Engineer: The target is a Bacteroidota protein annotated as containing a gliding motility-associated GldM N-terminal domain.

Target sequence: MDRTAHLFCLLIMISIAACKTPSSPDEKEYYDQILEKQNTLADAIFDLNRYLEHADTAGLQRAYNKTLDYAKNSLQEIEKIGDYQGDTILLKATLSLLKVYCEVLENEIQEMIAIVKKPGEISDADDARIMRLRKNIYKKLTQAEREFVKADHHFRNLYLGAYLSNEPDTTLFEELNDSVPATP

Our 65-residue starting minibinder: MTVEEMIKDINENKLPGMTPEEILFLMTIDGSEEFVNKEYPDASDEDKKKVIKAAMALAQKEMFD

This is the structural model for those sequences.
Amino acid sequence: MDRTAHLFCLLIMISIAACKTPSSPDEKEYYDQILEKQNTLADAIFDLNRYLEHADTAGLQRAYNKTLDYAKNSLQEIEKIGDYQGDTILLKATLSLLKVYCEVLENEIQEMIAIVKKPGEISDADDARIMRLRKNIYKKLTQAEREFVKADHHFRNLYLGAYLSNEPDTTLFEELNDSVPATP
Amino acid sequence: MTVEEMIKDINENKLPGMTPEEILFLMTIDGSEEFVNKEYPDASDEDKKKVIKAAMALAQKEMFD
């Protein structure tokens, strides 16, 4: 396997399904709005991995610009949506996670893009730098994602009890966190 | 196999036997797509997309934790 073809493994692995039911009470509508923006951003960042892996530099720049703009707009929109009836837990965790997305987009991911755009072959030093950048992204996102999962569980347990039996994408995130022994 | 069963299978039966090079390959989209298509060929495209993301996340966790 050509190691230079593997330099792009961005961690964006949270996908939590919006629950849909025939009766859509206000708490579910609030939840779905928050999760749709978070999930859309996670998918956009996942797609950046594809451009990075394939060294599609023209597509990469366009996808990056759109993703960063979406992340910043999502922050503003979620701030306007506000808390759920005085309960700020999901709002705060979501804003915190989106801020981490913006931070990694503007720092680690931007640096990875700069490395990919350099003419010539990716050096061993560049490979090591990319791995360090990916580790930094992993650490920042994992912490923020853990807090988001706690906030998601809080909201679902308090307000969405009747809807939890149909939660395939939320279950995926819980399985990833539950399939490895707790480390804290 | 359900998505949950495939993720559990990867974490318990596949990942423990992988070399660091194999784990690095699984951290990529192309690598995880190849792996999931080979190991779970009968899974739906929708289910495969979920398992690919999970495989990448498990590989990253193995590499960086």

Where does it sit?

Analyst: Across target helices bearing F46, R50, E53, M131 and Y138, and against a stretch near the target's C-terminus that includes L172 and L176. All structures here are computed, as is every verdict on whether binding rises, falls or holds. Each round is compared with the running best.

Engineer: The first mutation is L24→K, in the binder's second helix, where leucine only grazes target H6 and M131. Does it improve predicted binding?

Analyst: Yes, and it becomes the running best. K24 rests against M131, while binder M27 gains a backbone hydrogen bond to target R134 and binder K61 meets target Y138. Lysine can probably lay its carbon chain on methionine while keeping its charge in water, though the gain may come from those other contacts.

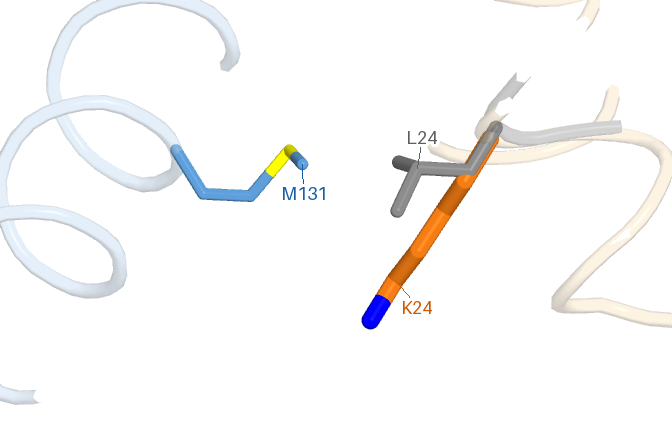
L24→K beside target M131, with the old side chain gray, the new one orange and target residues blue. These views use one predicted model apiece and draw its polar contacts as dashes; the text follows the consensus of the predictions, so the two can differ.

Engineer: Next is E4→I/I7→Y/T28→Q/D30→S. Binder E4 and I7 touch target E175, and T28 touches target E53. D30 pairs with target R50 and hydrogen-bonds to E53 and H54. Is binding expected to survive intact?

Analyst: No, it weakens greatly, and the model cannot place the binder reliably. Serine may be unable to replace D30's polar network, but no mutation is isolated.

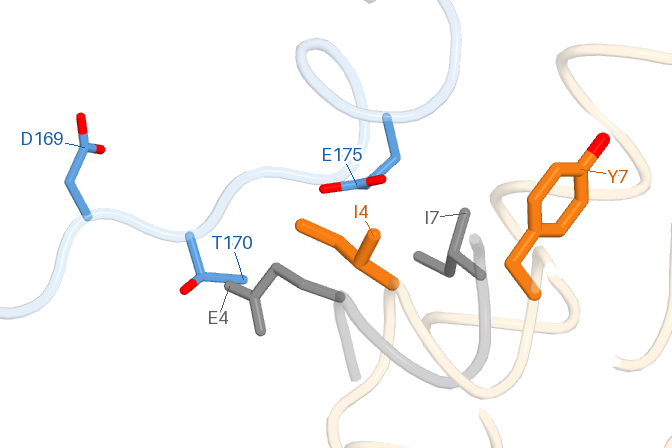
E4→I/I7→Y overlaid on the earlier pose, near target D169, T170 and E175.

Engineer: Take E33→D/K61→P/F64→R. Binder E33 forms a salt bridge with target R50. In the fourth helix, K61 touches target Y138, and F64 nestles among M131, R134, K135 and Y138. Tell me plainly whether this helps or harms predicted binding.

Analyst: It harms it badly, leaving no dependable pose. Proline could break the helix, and arginine brings positive charge toward R134 and K135. Either might be enough.

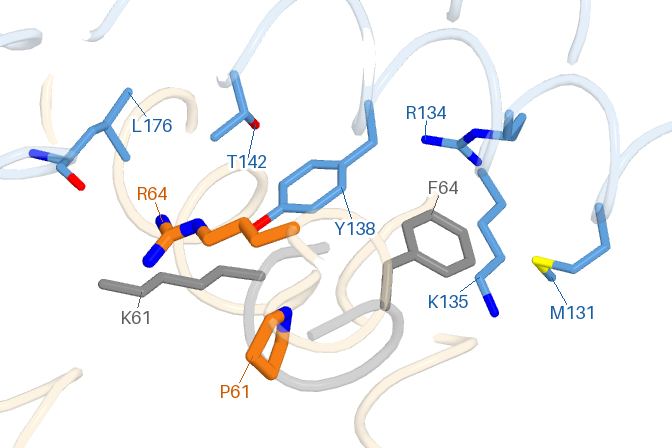
F64→R/K61→P overlaid on the earlier pose, near target M131, R134, K135 and Y138.

Engineer: Binder M56, also in the fourth helix, leans on target F46. Does M56→L improve modelled binding?

Analyst: No, it's roughly neutral, so M56 stays. The pose shifts and leucine only brushes F46, suggesting that this particular contact contributes little.

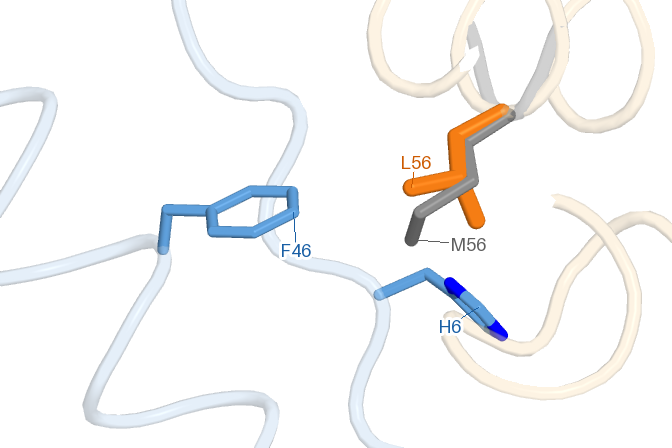
M56→L near target H6 and F46, with the old binder overlaid on the new pose.

Engineer: In E34→K/A57→F/M63→Y, only A57 starts with a steady partner, target L176. Does predicted binding come through intact?

Analyst: Yes, about unchanged, and nothing is kept. In a shifted pose, F57 meets target Y138 and Y63 meets M131, while K34 stays unengaged. The contacts don't explain why the added rings bring no net gain.

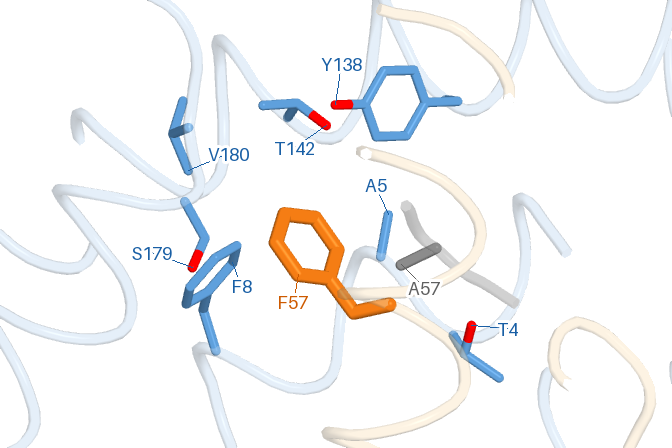
A57→F with target F8, Y138 and T142 among its surroundings.

Engineer: Now E33→Q/Q60→A/K61→R/D65→K. E33 pairs with target R50 and Q60 hydrogen-bonds to target R134. Q60, K61 and the binder's terminal D65 all touch target Y138, D65 with a hydrogen bond. Does the prediction say help or harm?

Analyst: Severe harm, with no trustworthy placement. Several of Y138's partners change at once, and D65→K reverses a charge near a basic patch. Those are plausible causes, but I can't separate them.

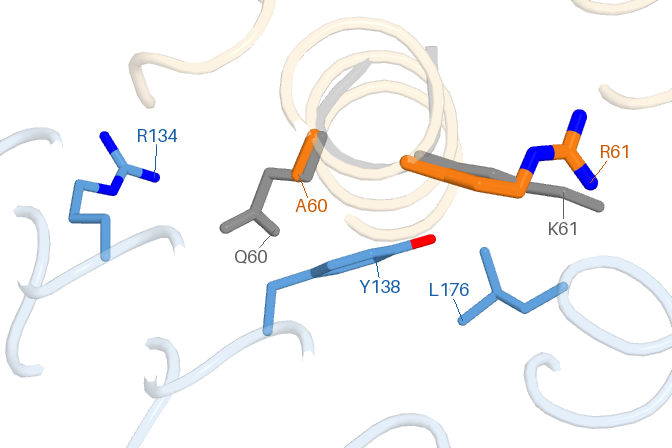
K61→R/Q60→A overlaid on the earlier pose, near target R134, Y138 and L176.

Engineer: Consider N13→T/K24→I/A57→F/Q60→M. N13 has no steady partner, K24 touches target M131, A57 touches L176, and Q60 engages R134 and Y138. Does modelled binding improve?

Analyst: No, it's about level, and the running best stands. F57 reaches target Y138, F173 and L176. M60 keeps Y138 without the hydrogen bond, I24 loses M131, and T13 stays free. Binder E4 also nears the like-charged target E175. Gains and losses may cancel.

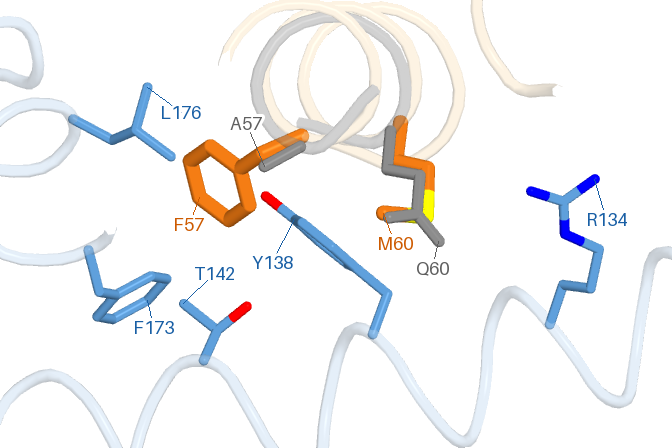
A57→F/Q60→M near target R134, Y138, F173 and L176.

Engineer: F64→E alone changes the ring sitting among target M131, R134, K135 and Y138. Is binding predicted to survive it?

Analyst: No, it weakens sharply, and the model finds no convincing pose. This time the loss belongs to one position. Glutamate might seem suited to arginine and lysine, but the patch apparently wants a broad ring against their carbon chains and against M131 and Y138.

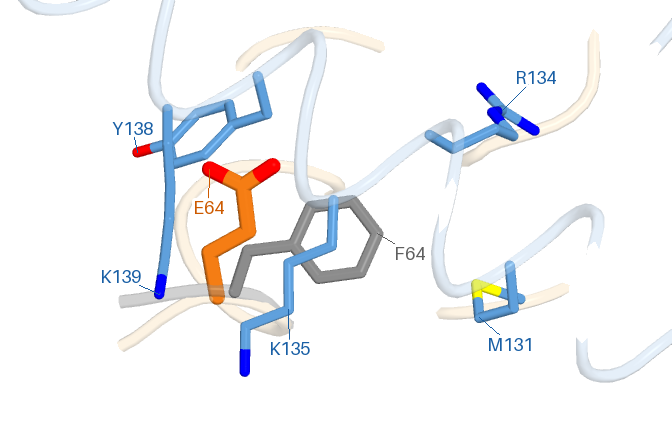
F64→E overlaid on the earlier pose, near target M131, R134, K135 and Y138.

Engineer: I10→V/K38→E/E62→R changes binder residues with no steady target contact. Plainly, is the predicted effect help or harm?

Analyst: Neither, really, so it isn't adopted. The new residues also stay off the target. The pose shifts: binder E4 approaches target D169, I7 trades E175 for T171, and M27 loses its bond to R134. These contacts seem able to rearrange at little cost.

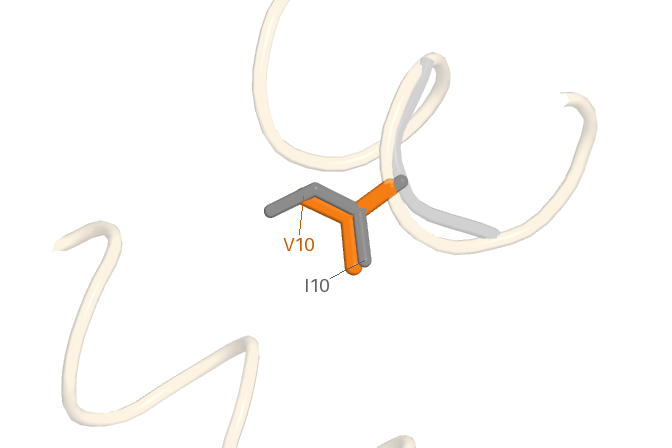
I10→V, with the old binder overlaid on the new pose and no target residue close enough to draw.

Engineer: Next, F25→D/F35→L/K53→M/A57→F. F25 and F35 currently lack steady partners. Binder K53 pairs with target D43 and touches F46, and A57 touches target L176. Does this improve predicted binding?

Analyst: Yes, and the whole set enters the running best. The pose shifts, with M53 against target L10, A42 and F46, and F57 against I12, Y138, L176 and N177. Binder K49 and I52 take up F46 as M56 leaves it, while D25 and L35 stay unengaged. Better nonpolar coverage may be responsible, but A57→F appeared in neutral rounds too, so it can't take the credit alone.

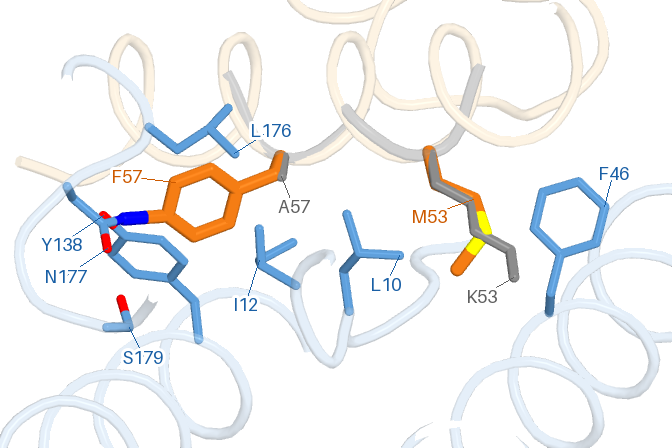
A57→F/K53→M near target L10, I12, F46, Y138 and L176, with the old binder overlaid on the new pose.

Engineer: Then N11→L/E33→Y/M53→V. N11 is unengaged, E33 pairs with target R50, and M53 touches target L10, A42 and F46. Does modelled binding stay intact?

Analyst: Yes, intact but no better, so we keep the running best. V53 touches target L11 and F46, and binder F57 loses I12. Neither mutated position 11 nor Y33 holds the target. The R50 salt bridge therefore looks dispensable, and a smaller nonpolar residue seems adequate at 53.

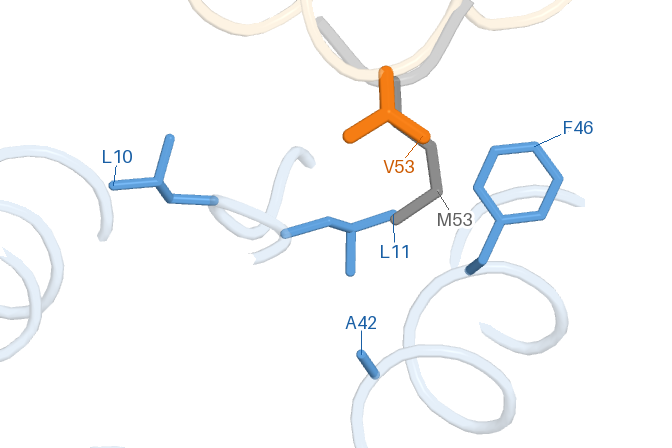
M53→V near target L10, L11, A42 and F46.

Engineer: What about K8→F/D30→E/K49→L/F64→L? K8 is free, and D30 hydrogen-bonds to target E53 and H54. Binder K49 pairs with target D43 and touches F46, while F64 occupies the patch by Y138. Is it expected to help or harm?

Analyst: Harm, by a wide margin, with no reliable pose. Losing the F64 ring fits the earlier result, though lengthening D30 or removing K49's charge could also matter.

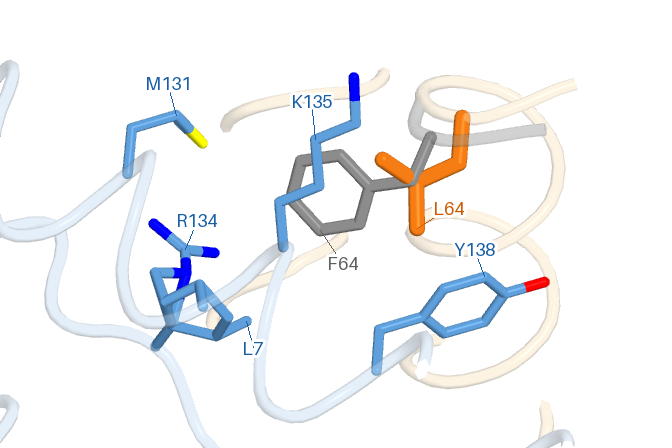
F64→L overlaid on the earlier pose, near target M131, R134, K135 and Y138.

Engineer: Now K24→H/T28→R/A54→Y/D65→L. K24 touches target M131 and now pairs with D127. T28 touches target A5 and E53, binder A54 is free, and D65 hydrogen-bonds to target Y138. Does predicted binding improve?

Analyst: No, it gets much worse, and the binder sits differently. H24 and R28 both engage target D43, Y54 meets V149 and F173, and L65 touches Y138 without the hydrogen bond. The bulkier residues may not fit the earlier arrangement, and the new contacts apparently don't compensate.

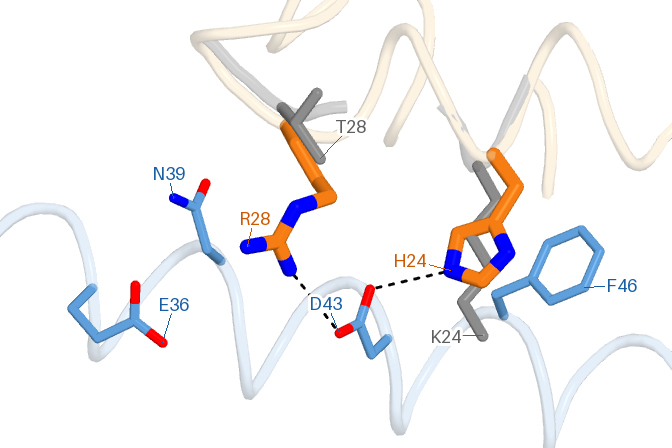
K24→H/T28→R near target N39, D43 and F46, with the old binder overlaid on the new pose.

Engineer: In E33→F/K61→R/F64→M, E33 starts paired with target R50, K61 touches Y138 and N177, and F64 sits in its usual patch. Does binding survive in the prediction?

Analyst: No, it drops steeply, and the pose shifts. F33 has no partner, R61 keeps Y138, and M64 holds only K135 and Y138. Binder Q60 gains a bond to target R134, but D65 loses Y138 and D30 no longer rests on H54. Since an aromatic residue was tolerated at 33, I suspect the lost F64 ring most.

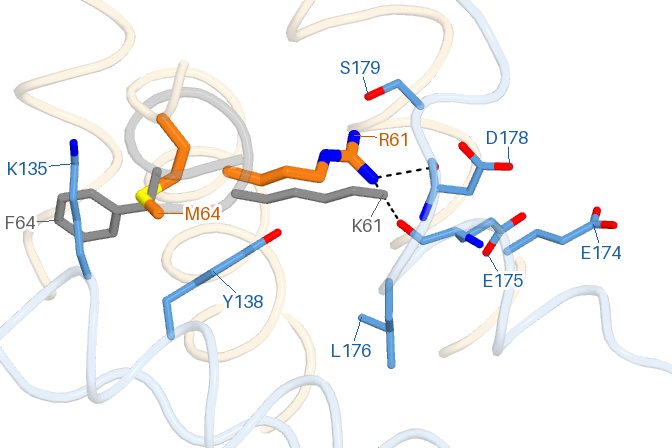
F64→M/K61→R near target K135, Y138, E175 and L176.

Engineer: Take K24→I/F57→Y/E62→K. K24 engages target D127 and M131, F57 touches I12, Y138, L176 and N177, and E62 is free. Tell me plainly whether it helps or harms modelled binding.

Analyst: Neither, so nothing carries forward. Y57 lies against target I12, I14, Y138 and F173 and hydrogen-bonds to N177. I24 just skims target H6, and K62 stays free. Either ring seems acceptable at 57, and K24's contacts again look nonessential.

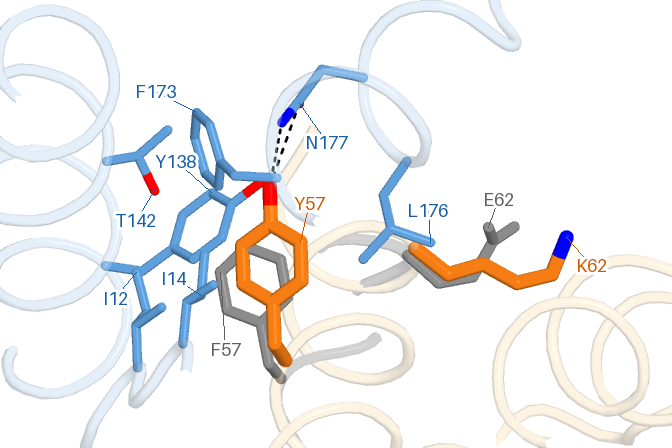
F57→Y/E62→K near target I12, I14, Y138, F173 and N177.

Engineer: Next is D25→L/K49→R/Q60→F/F64→A. D25 is free, and K49 engages target D43 and F46. Q60 touches target Y138 and bonds to the F8 backbone, while F64 fills its patch. Is binding predicted to improve?

Analyst: No, it is far worse. In a shifted pose, F60 takes over target M131, R134, K135 and Y138, while A64 and D65 lose hold. R49 adds a salt bridge to target D47, and L25 stays free. A ring delivered from one helical turn earlier seems a poor substitute, perhaps because it displaces the binder's end.

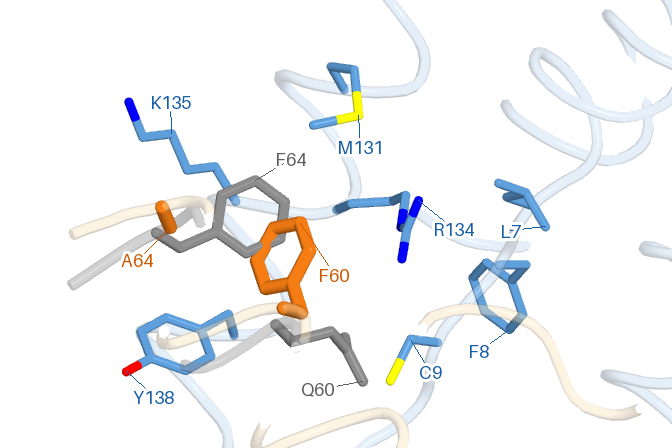
Q60→F/F64→A near target M131, R134, K135 and Y138.

Engineer: N13→T/E62→R/M63→Y changes binder residues that have no steady partner. Does modelled binding survive intact?

Analyst: Yes, and it improves, giving a new running best. Y63 settles against target M131, while T13 and R62 stay free. Binder E4, I7 and N11 gain target T171, and L58 loses L176. Tyrosine may extend the nonpolar cover beside F64, but each mutation appeared in a neutral round, so the benefit seems to depend on context.

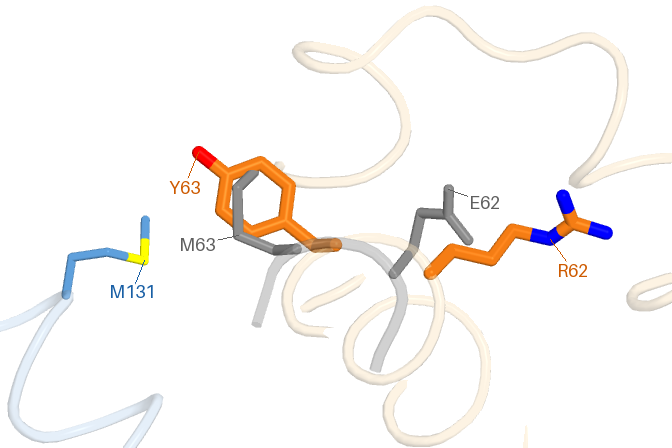
M63→Y/E62→R with target M131.

Engineer: Consider K24→I/I29→R/A54→D/D65→G. K24 touches target M131. I29 lies against target F46, N49 and R50, with a backbone bond to E53. Binder A54 touches target L172, and D65 engages Y138, S179 and V180. Is the predicted effect help or harm?

Analyst: Heavy harm, with no credible pose. Arginine beside target R50 and aspartate against L172 both put charge into nonpolar contacts, and glycine removes D65's side chain. Any of these could contribute, whereas K24→I was tolerated before.

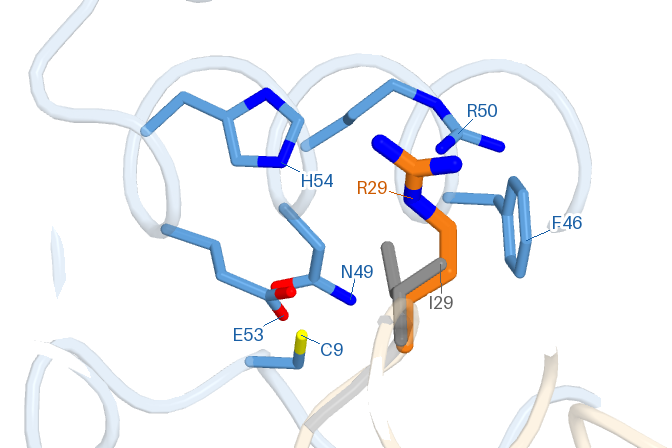
I29→R overlaid on the earlier pose, near target F46, N49, R50 and E53.

Engineer: Which design is best overall?

Analyst: The one carrying N13→T/L24→K/F25→D/F35→L/K53→M/A57→F/E62→R/M63→Y. Its predicted binding is far better than the start's, and its interface is modelled with confidence.

Final sequence: MTVEEMIKDINETKLPGMTPEEIKDLMTIDGSEELVNKEYPDASDEDKKKVIMAAMFLAQKRYFD

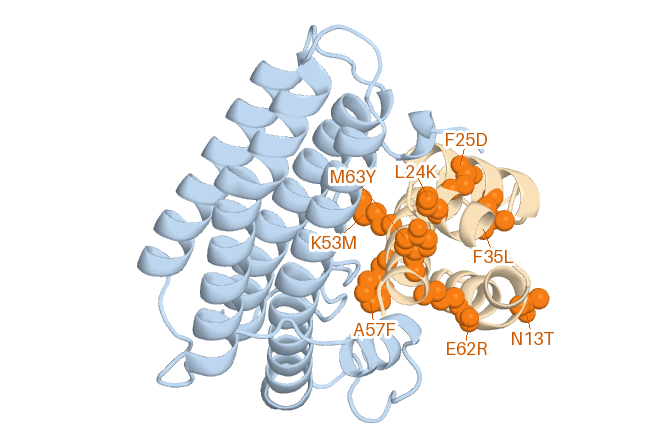
The final complex, with the target pale blue, the binder pale orange and side chains that differ from the start as orange spheres.

Engineer: So what does this target want from a binder?

Analyst: The predictions most clearly favor phenylalanine at binder position 64, against target M131, R134, K135 and Y138. Every variant replacing it fares far worse. Around it, they favor an aromatic residue at 57 reaching Y138 and L176, tyrosine at 63 beside M131, and D65 hydrogen-bonding to Y138, though these are only tested in combinations.

At target F46, they favor nonpolar binder residues at 29, 52 and 53, with K49 pairing with target D43 and D30 bonding to target E53 and H54. Lysine at binder 24 beats the starting leucine but isn't essential, and binder 33 and 56 allow some variation.

The predictions argue against removing or relocating the F64 ring. More tentatively, they disfavor replacing D30 or D65, putting proline in the fourth helix, and placing charge at binder 29 or 54, where the target offers nonpolar contact.